# Nanobody recognition of a halobacterial DUF7344 protein

The target was a DUF7344 domain-containing protein from Halobacteria.

Target sequence: MVGPQEADETANTVFEILSHQRRRYALECLREYENPLPLADLADEVAVREYDASLPEISAETVKRVYLSLYHTHVPKLAAAEYVRYSQDRDTVTLRVHSEQAEHLRAQLESSRPVTN

Starting nanobody: QVQLVESGGGLVQAGGSLRLSCAASGRTDSTRSMGWFRQAQGKEREFVATINFVVDKTYYTNSVKGRFTISRDDATNTVYLQMNSLKPEDTAIYYCAAALRSRLGLFPYPSAYDYWGQGTQVTVSS

Modelled complex:
Amino acid sequence: MVGPQEADETANTVFEILSHQRRRYALECLREYENPLPLADLADEVAVREYDASLPEISAETVKRVYLSLYHTHVPKLAAAEYVRYSQDRDTVTLRVHSEQAEHLRAQLESSRPVTN
Amino acid sequence: QVQLVESGGGLVQAGGSLRLSCAASGRTDSTRSMGWFRQAQGKEREFVATINFVVDKTYYTNSVKGRFTISRDDATNTVYLQMNSLKPEDTAIYYCAAALRSRLGLFPYPSAYDYWGQGTQVTVSS
């Protein structure tokens, strides 16, 4: 049966995907940098945002923990929701181009960024 | 703000072995990868091997696979290149390099690396 129950499950999935700060940062980075982006490079950029620090201030061990979290949890969730594609043999992530979800996500990420005057 | 000092170079007979060391000092905890390049007289600097600390993988140029091994001692911030079955063609200045970003698509290229050592000479006589 297609109807309110399917729409509710879809809305709950989108809410779950966007509820985690690390997933929002990952998507923001993929919008800002050329894709495909190596997952370790994505981890660097996510760590910059999470720690509000420059790369030399962030240890490789910290980035490795972010990388493992992206690899085991967040990228699989993003890929299952069709926000990204993951290449196992290249260890790269690509933002899905021209999907309606990707365009709405871009608009949400743009509106949530701090505005500097 | 990372300094790299290579050691362990020298003269060795073909078929012999050497182990190069690269001691890193300064802000070493932020380094994502370290590797080795070499430059024979009259030739371009070429990639030999690299180790990436975020993904825990090593990469080698084809001509050294099975003969050279790159490794790291986390306790001393030192990277090693164990070179076995050396050939006269391995004669070169060997440079240690370190990168602040993983740059996994660019690891064979010198432009991917932010810090460089002064080099150590390896000479393999026939």

All structures and binding effects described here were computed, not measured.

## Round 1: L100F

L100F, in CDR3, outperformed the starting design in silico and became the reference, the design to beat. Leucine had only grazed target D44 and P56, whereas phenylalanine rested against target L55 and P56, probably covering that nonpolar patch better. Binder S102 also gained a hydrogen bond to target D44.

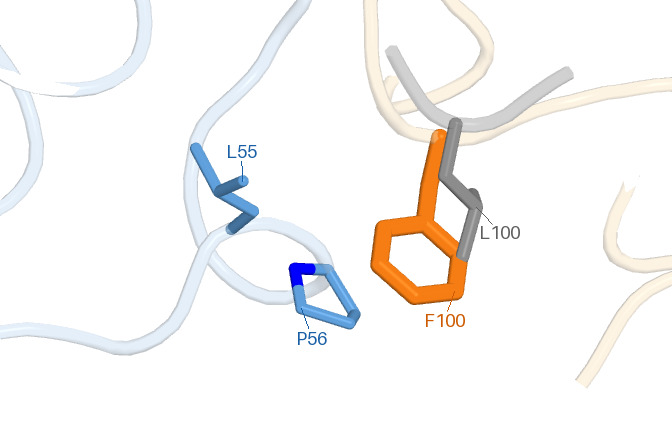
L100F beside target L55 and P56, with the old side chain gray, the new one orange and target residues blue. Dashes in these pictures mark polar contacts in a single prediction; the description keeps to bonds found in a majority of the models.

## Round 2: T31N + G105R

T31N + G105R was predicted to be neutral, and neither mutation was kept. In CDR1, asparagine brushed target A60 just as threonine had. In CDR3, R105 lay against target P38 and hydrogen-bonded to the backbone of P36, while binder R27 picked up target P56 and E57. These added contacts brought no evident benefit.

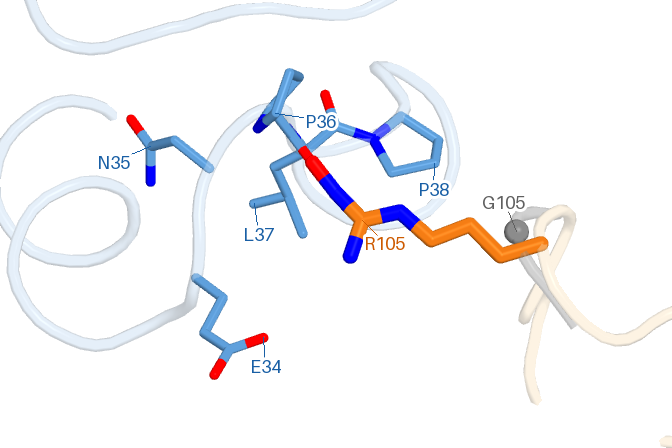
G105R near target E34, N35, P36, L37 and P38.

## Round 3: T31H + R32F

T31H + R32F was strongly disfavored by the calculation, which found no reliable binding mode. Binder R32 had formed a salt bridge with target D44 and a hydrogen bond to the backbone of I58. Phenylalanine can make neither, a plausible cause, although T31H may have contributed.

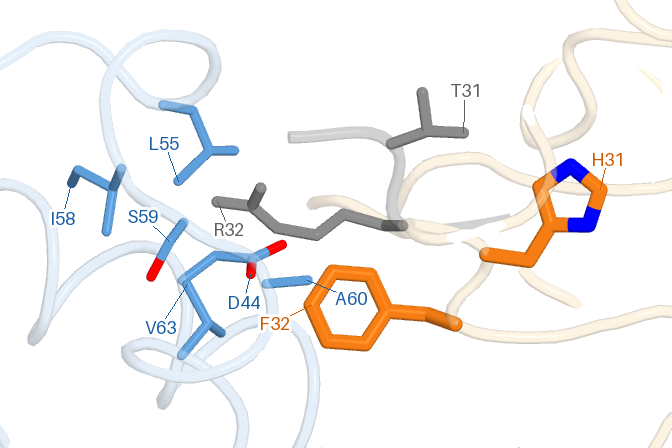
T31H + R32F with target D44, L55, I58, S59, A60 and V63.

## Round 4: F100S

F100S produced a large predicted loss and left the nanobody's placement uncertain. Small, polar serine was presumably a poor substitute for the ring that had covered target L55 and P56.

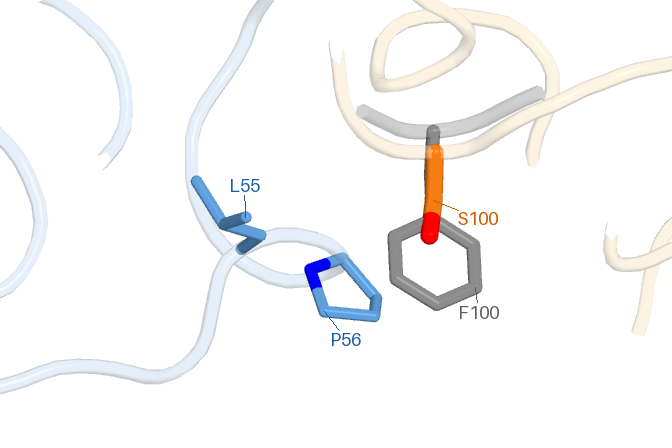
F100S beside target L55 and P56.

## Round 5: V54I + F100V

V54I + F100V was favored by the calculation and became the reference. In CDR2, isoleucine retained valine's contacts with target V63 and Y67 and also reached A40, A60 and K64. Binder V100 only skimmed target L55 and P56, and binder R32 lost its packing against target A60. Fuller packing by I54 may have outweighed these losses, but neither mutation was tested alone.

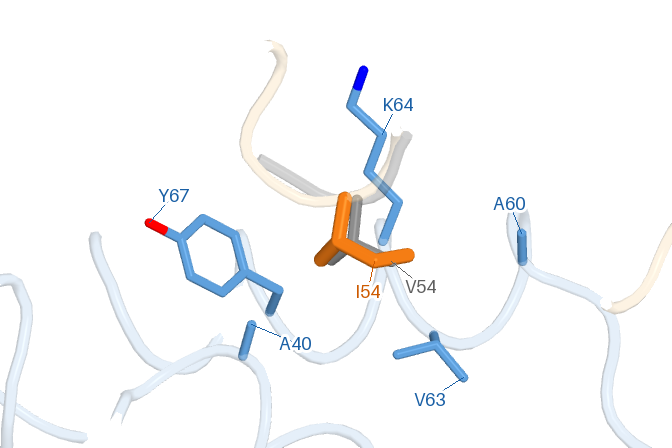
V54I among target A40, A60, V63, K64 and Y67.

## Round 6: I54F

I54F was predicted to be severely damaging, and no dependable complex emerged. Isoleucine had fitted among helical target residues, including A40, V63 and Y67, in a space probably too tight for a rigid aromatic ring.

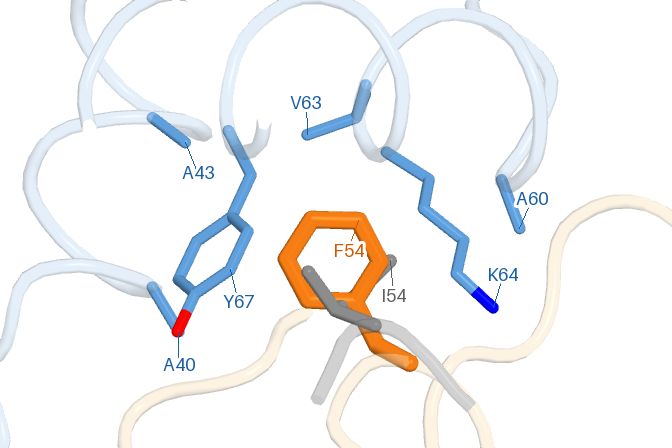
I54F among target A40, A43, A60, V63, K64 and Y67.

## Round 7: R32W

R32W underperformed the reference by a wide margin in silico, with no trustworthy binding geometry. Tryptophan is bulky and uncharged, so it could not reproduce arginine's salt bridge to target D44 and may also have crowded the site.

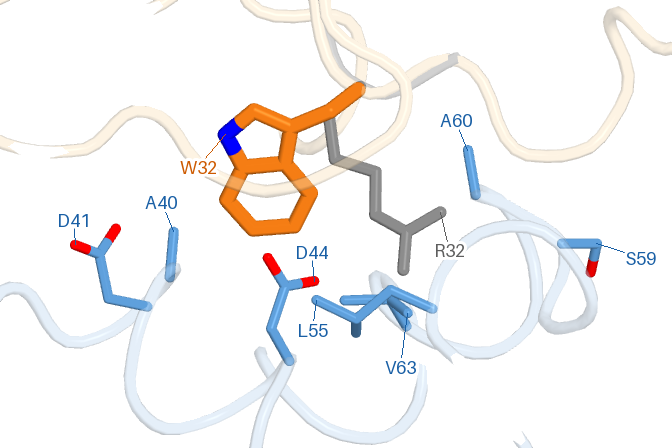
R32W, laid onto the earlier design's pose, with target A40, D41, D44, L55, S59, A60 and V63.

## Round 8: S102N

S102N, in CDR3, gave a predicted gain and was carried forward. Asparagine preserved serine's hydrogen bonds to target D44 and the backbone of A40, and extended its packing from A40 and D41 to D44. The larger polar group seemed to fill the site better, even though binder R103 lost a backbone hydrogen bond to target D41 and binder L104 lost its packing against target A40.

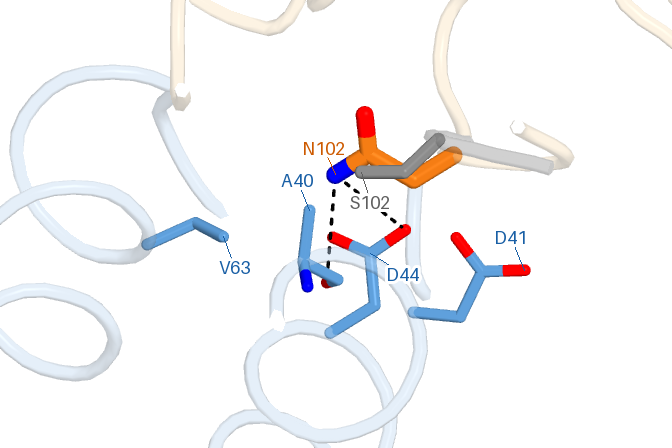
S102N with target A40, D41, D44 and V63.

## Round 9: G105R + P108D

G105R + P108D, both in CDR3, was predicted to be advantageous and became the reference. Where glycine had only brushed target P38, arginine hydrogen-bonded to the backbone of P36. Binder S30 also gained a hydrogen bond to the target backbone at I58. Position 108 had no persistent target contact before or after. Because G105R had brought no gain alongside T31N in an earlier design, the benefit could not be assigned to arginine alone.

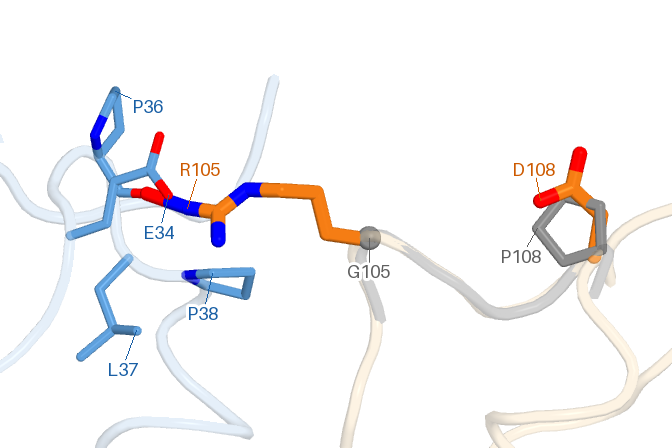
G105R + P108D with target E34, P36, L37 and P38.

## Round 10: N102Q

The calculation disfavored N102Q. Glutamine still lay against target A40, D41 and D44, and its backbone still bonded to D44, but the side-chain hydrogen bonds to A40 and D44 disappeared. The extra methylene probably carried the amide past its partners. New packing between binder R105 and target P38 did not compensate.

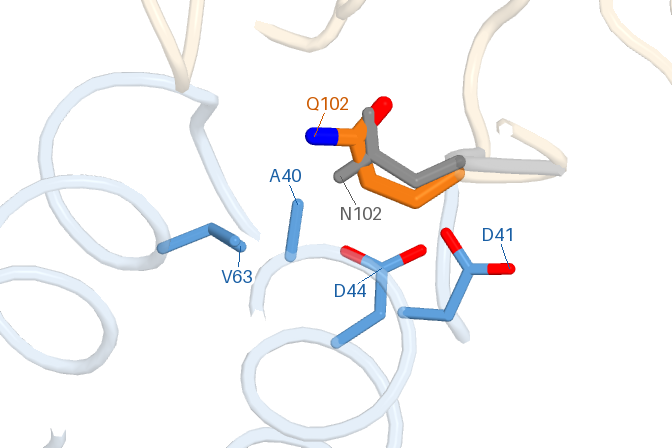
N102Q with target A40, D41, D44 and V63.

## Round 11: I54L

I54L brought a large predicted loss, and the nanobody could not be placed with confidence. Leucine matches isoleucine in size but branches farther from the backbone. Since valine had also been accommodated, the site by target V63 and Y67 appeared to prefer a β-branched shape.

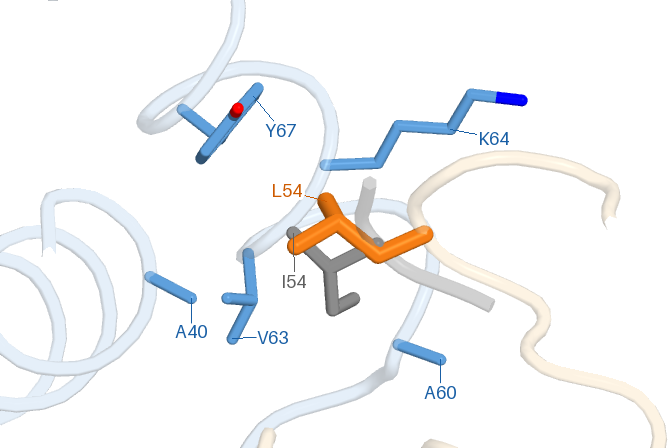
I54L among target A40, A60, V63, K64 and Y67.

## Round 12: S30G + R32M

S30G + R32M, both in CDR1, was heavily disfavored by the calculation and gave no convincing complex. Serine had hydrogen-bonded to the target backbone at P56 and I58, and arginine at L55 and I58 while pairing with D44. The mutations removed both the hydroxyl and the charge, so either could have been responsible.

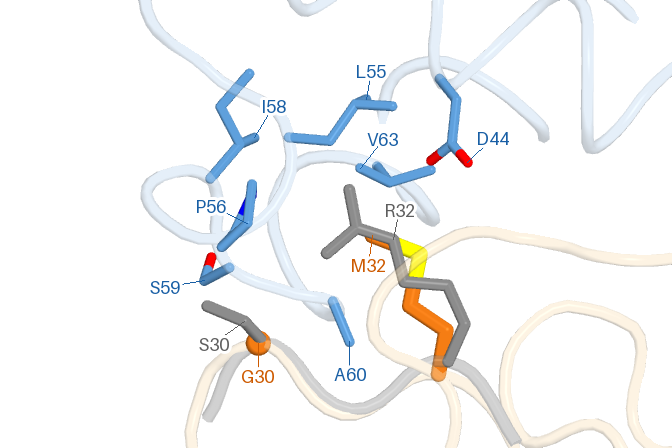
S30G + R32M, laid onto the earlier design's pose, with target D44, L55, P56, I58, S59, A60 and V63.

## Round 13: V55P + R105L

V55P + R105L was predicted to be highly damaging, leaving the binding mode unresolved. Binder V55 had leaned on target Y67, and binder R105 had bonded to the target backbone at P36. Proline may have distorted CDR2, and leucine's side chain cannot donate a hydrogen bond, but the two effects were not separated.

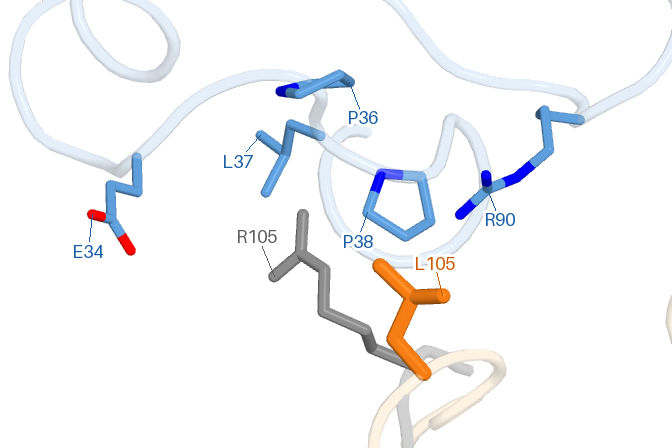
R105L near target E34, P36, L37, P38 and R90.

## Round 14: S30L

S30L underperformed in silico. Leucine still touched target P56 but gave up serine's hydrogen bonds to the backbone of P56 and I58. Binder R32 also lost its bond to target L55, and binder V100 its packing against target P56, although binder R105 gained contact with target P38. The small hydroxyl-bearing residue may have helped seat its neighbors.

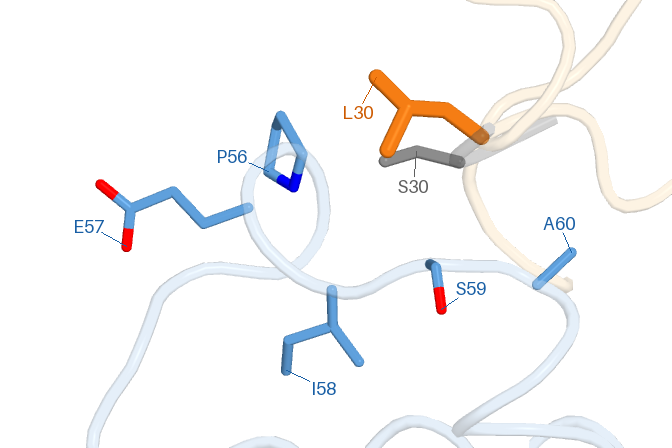
S30L beside target P56, E57, I58, S59 and A60.

## Round 15: R32T

R32T caused a large predicted loss. The nanobody adopted a different pose, in which threonine made no lasting target contact. The long, charged arginine had apparently anchored the original arrangement through target D44 and the backbone of L55 and I58.

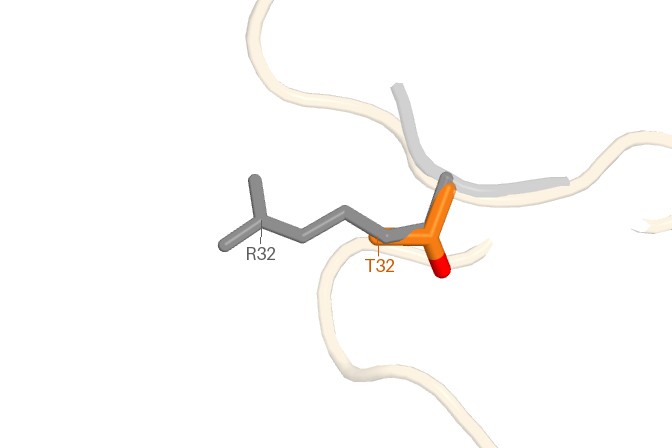
R32T, with the old binder laid onto the new pose and no target residue close enough to be drawn.

## Round 16: V55R

V55R, in CDR2, was disfavored by the calculation. Arginine kept contact with target Y67 and added a salt bridge to D91, while binder S30 lost its hydrogen bond to target I58. The contacts did not fully explain the result, though the new ion pair may not have repaid the cost of shedding water.

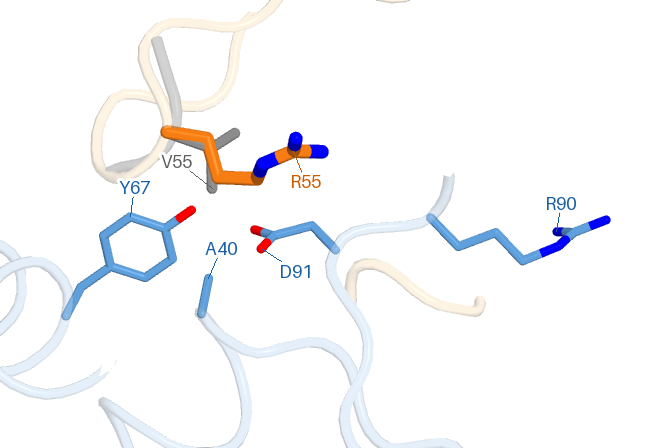
V55R with target A40, Y67, R90 and D91.

## The resulting design

The best design was the reference from round 9, carrying V54I + L100V + S102N + G105R + P108D. It far outperformed the starting nanobody in silico, and its interface was modelled with confidence.

Final nanobody: QVQLVESGGGLVQAGGSLRLSCAASGRTDSTRSMGWFRQAQGKEREFVATINFIVDKTYYTNSVKGRFTISRDDATNTVYLQMNSLKPEDTAIYYCAAAVRNRLRLFDYPSAYDYWGQGTQVTVSS

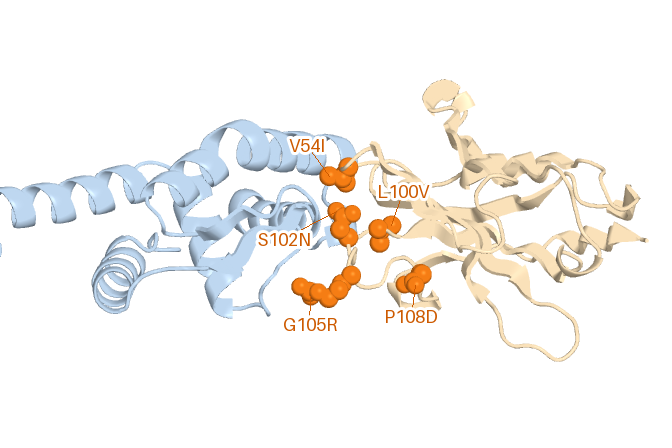
The final complex, with the target pale blue, the binder pale orange and side chains that differ from the start as orange spheres.

## What the target wants from a binder

In CDR1, the predictions favored arginine at position 32, pairing with target D44 and bonding to the nearby backbone. Every variant that replaced it fared far worse. Serine at position 30 added hydrogen bonds to the same stretch of target backbone.

In CDR2, they favored a β-branched hydrophobic residue at position 54, with isoleucine packing most extensively. Binder V55 rested against target Y67, and binder D56 paired with target K64, although D56 was never varied.

In CDR3, they favored a nonpolar residue at position 100, near target P56, and asparagine at position 102, within hydrogen-bonding reach of target A40 and D44. Binder R105 and D108 were supported only as a pair.

The calculations argued against aromatic or short replacements for binder R32, leucine at position 30, leucine or phenylalanine at 54, arginine at 55, serine at 100 and glutamine at 102. Overall, they favored side chains of matching length and branching over added bulk or an extra salt bridge.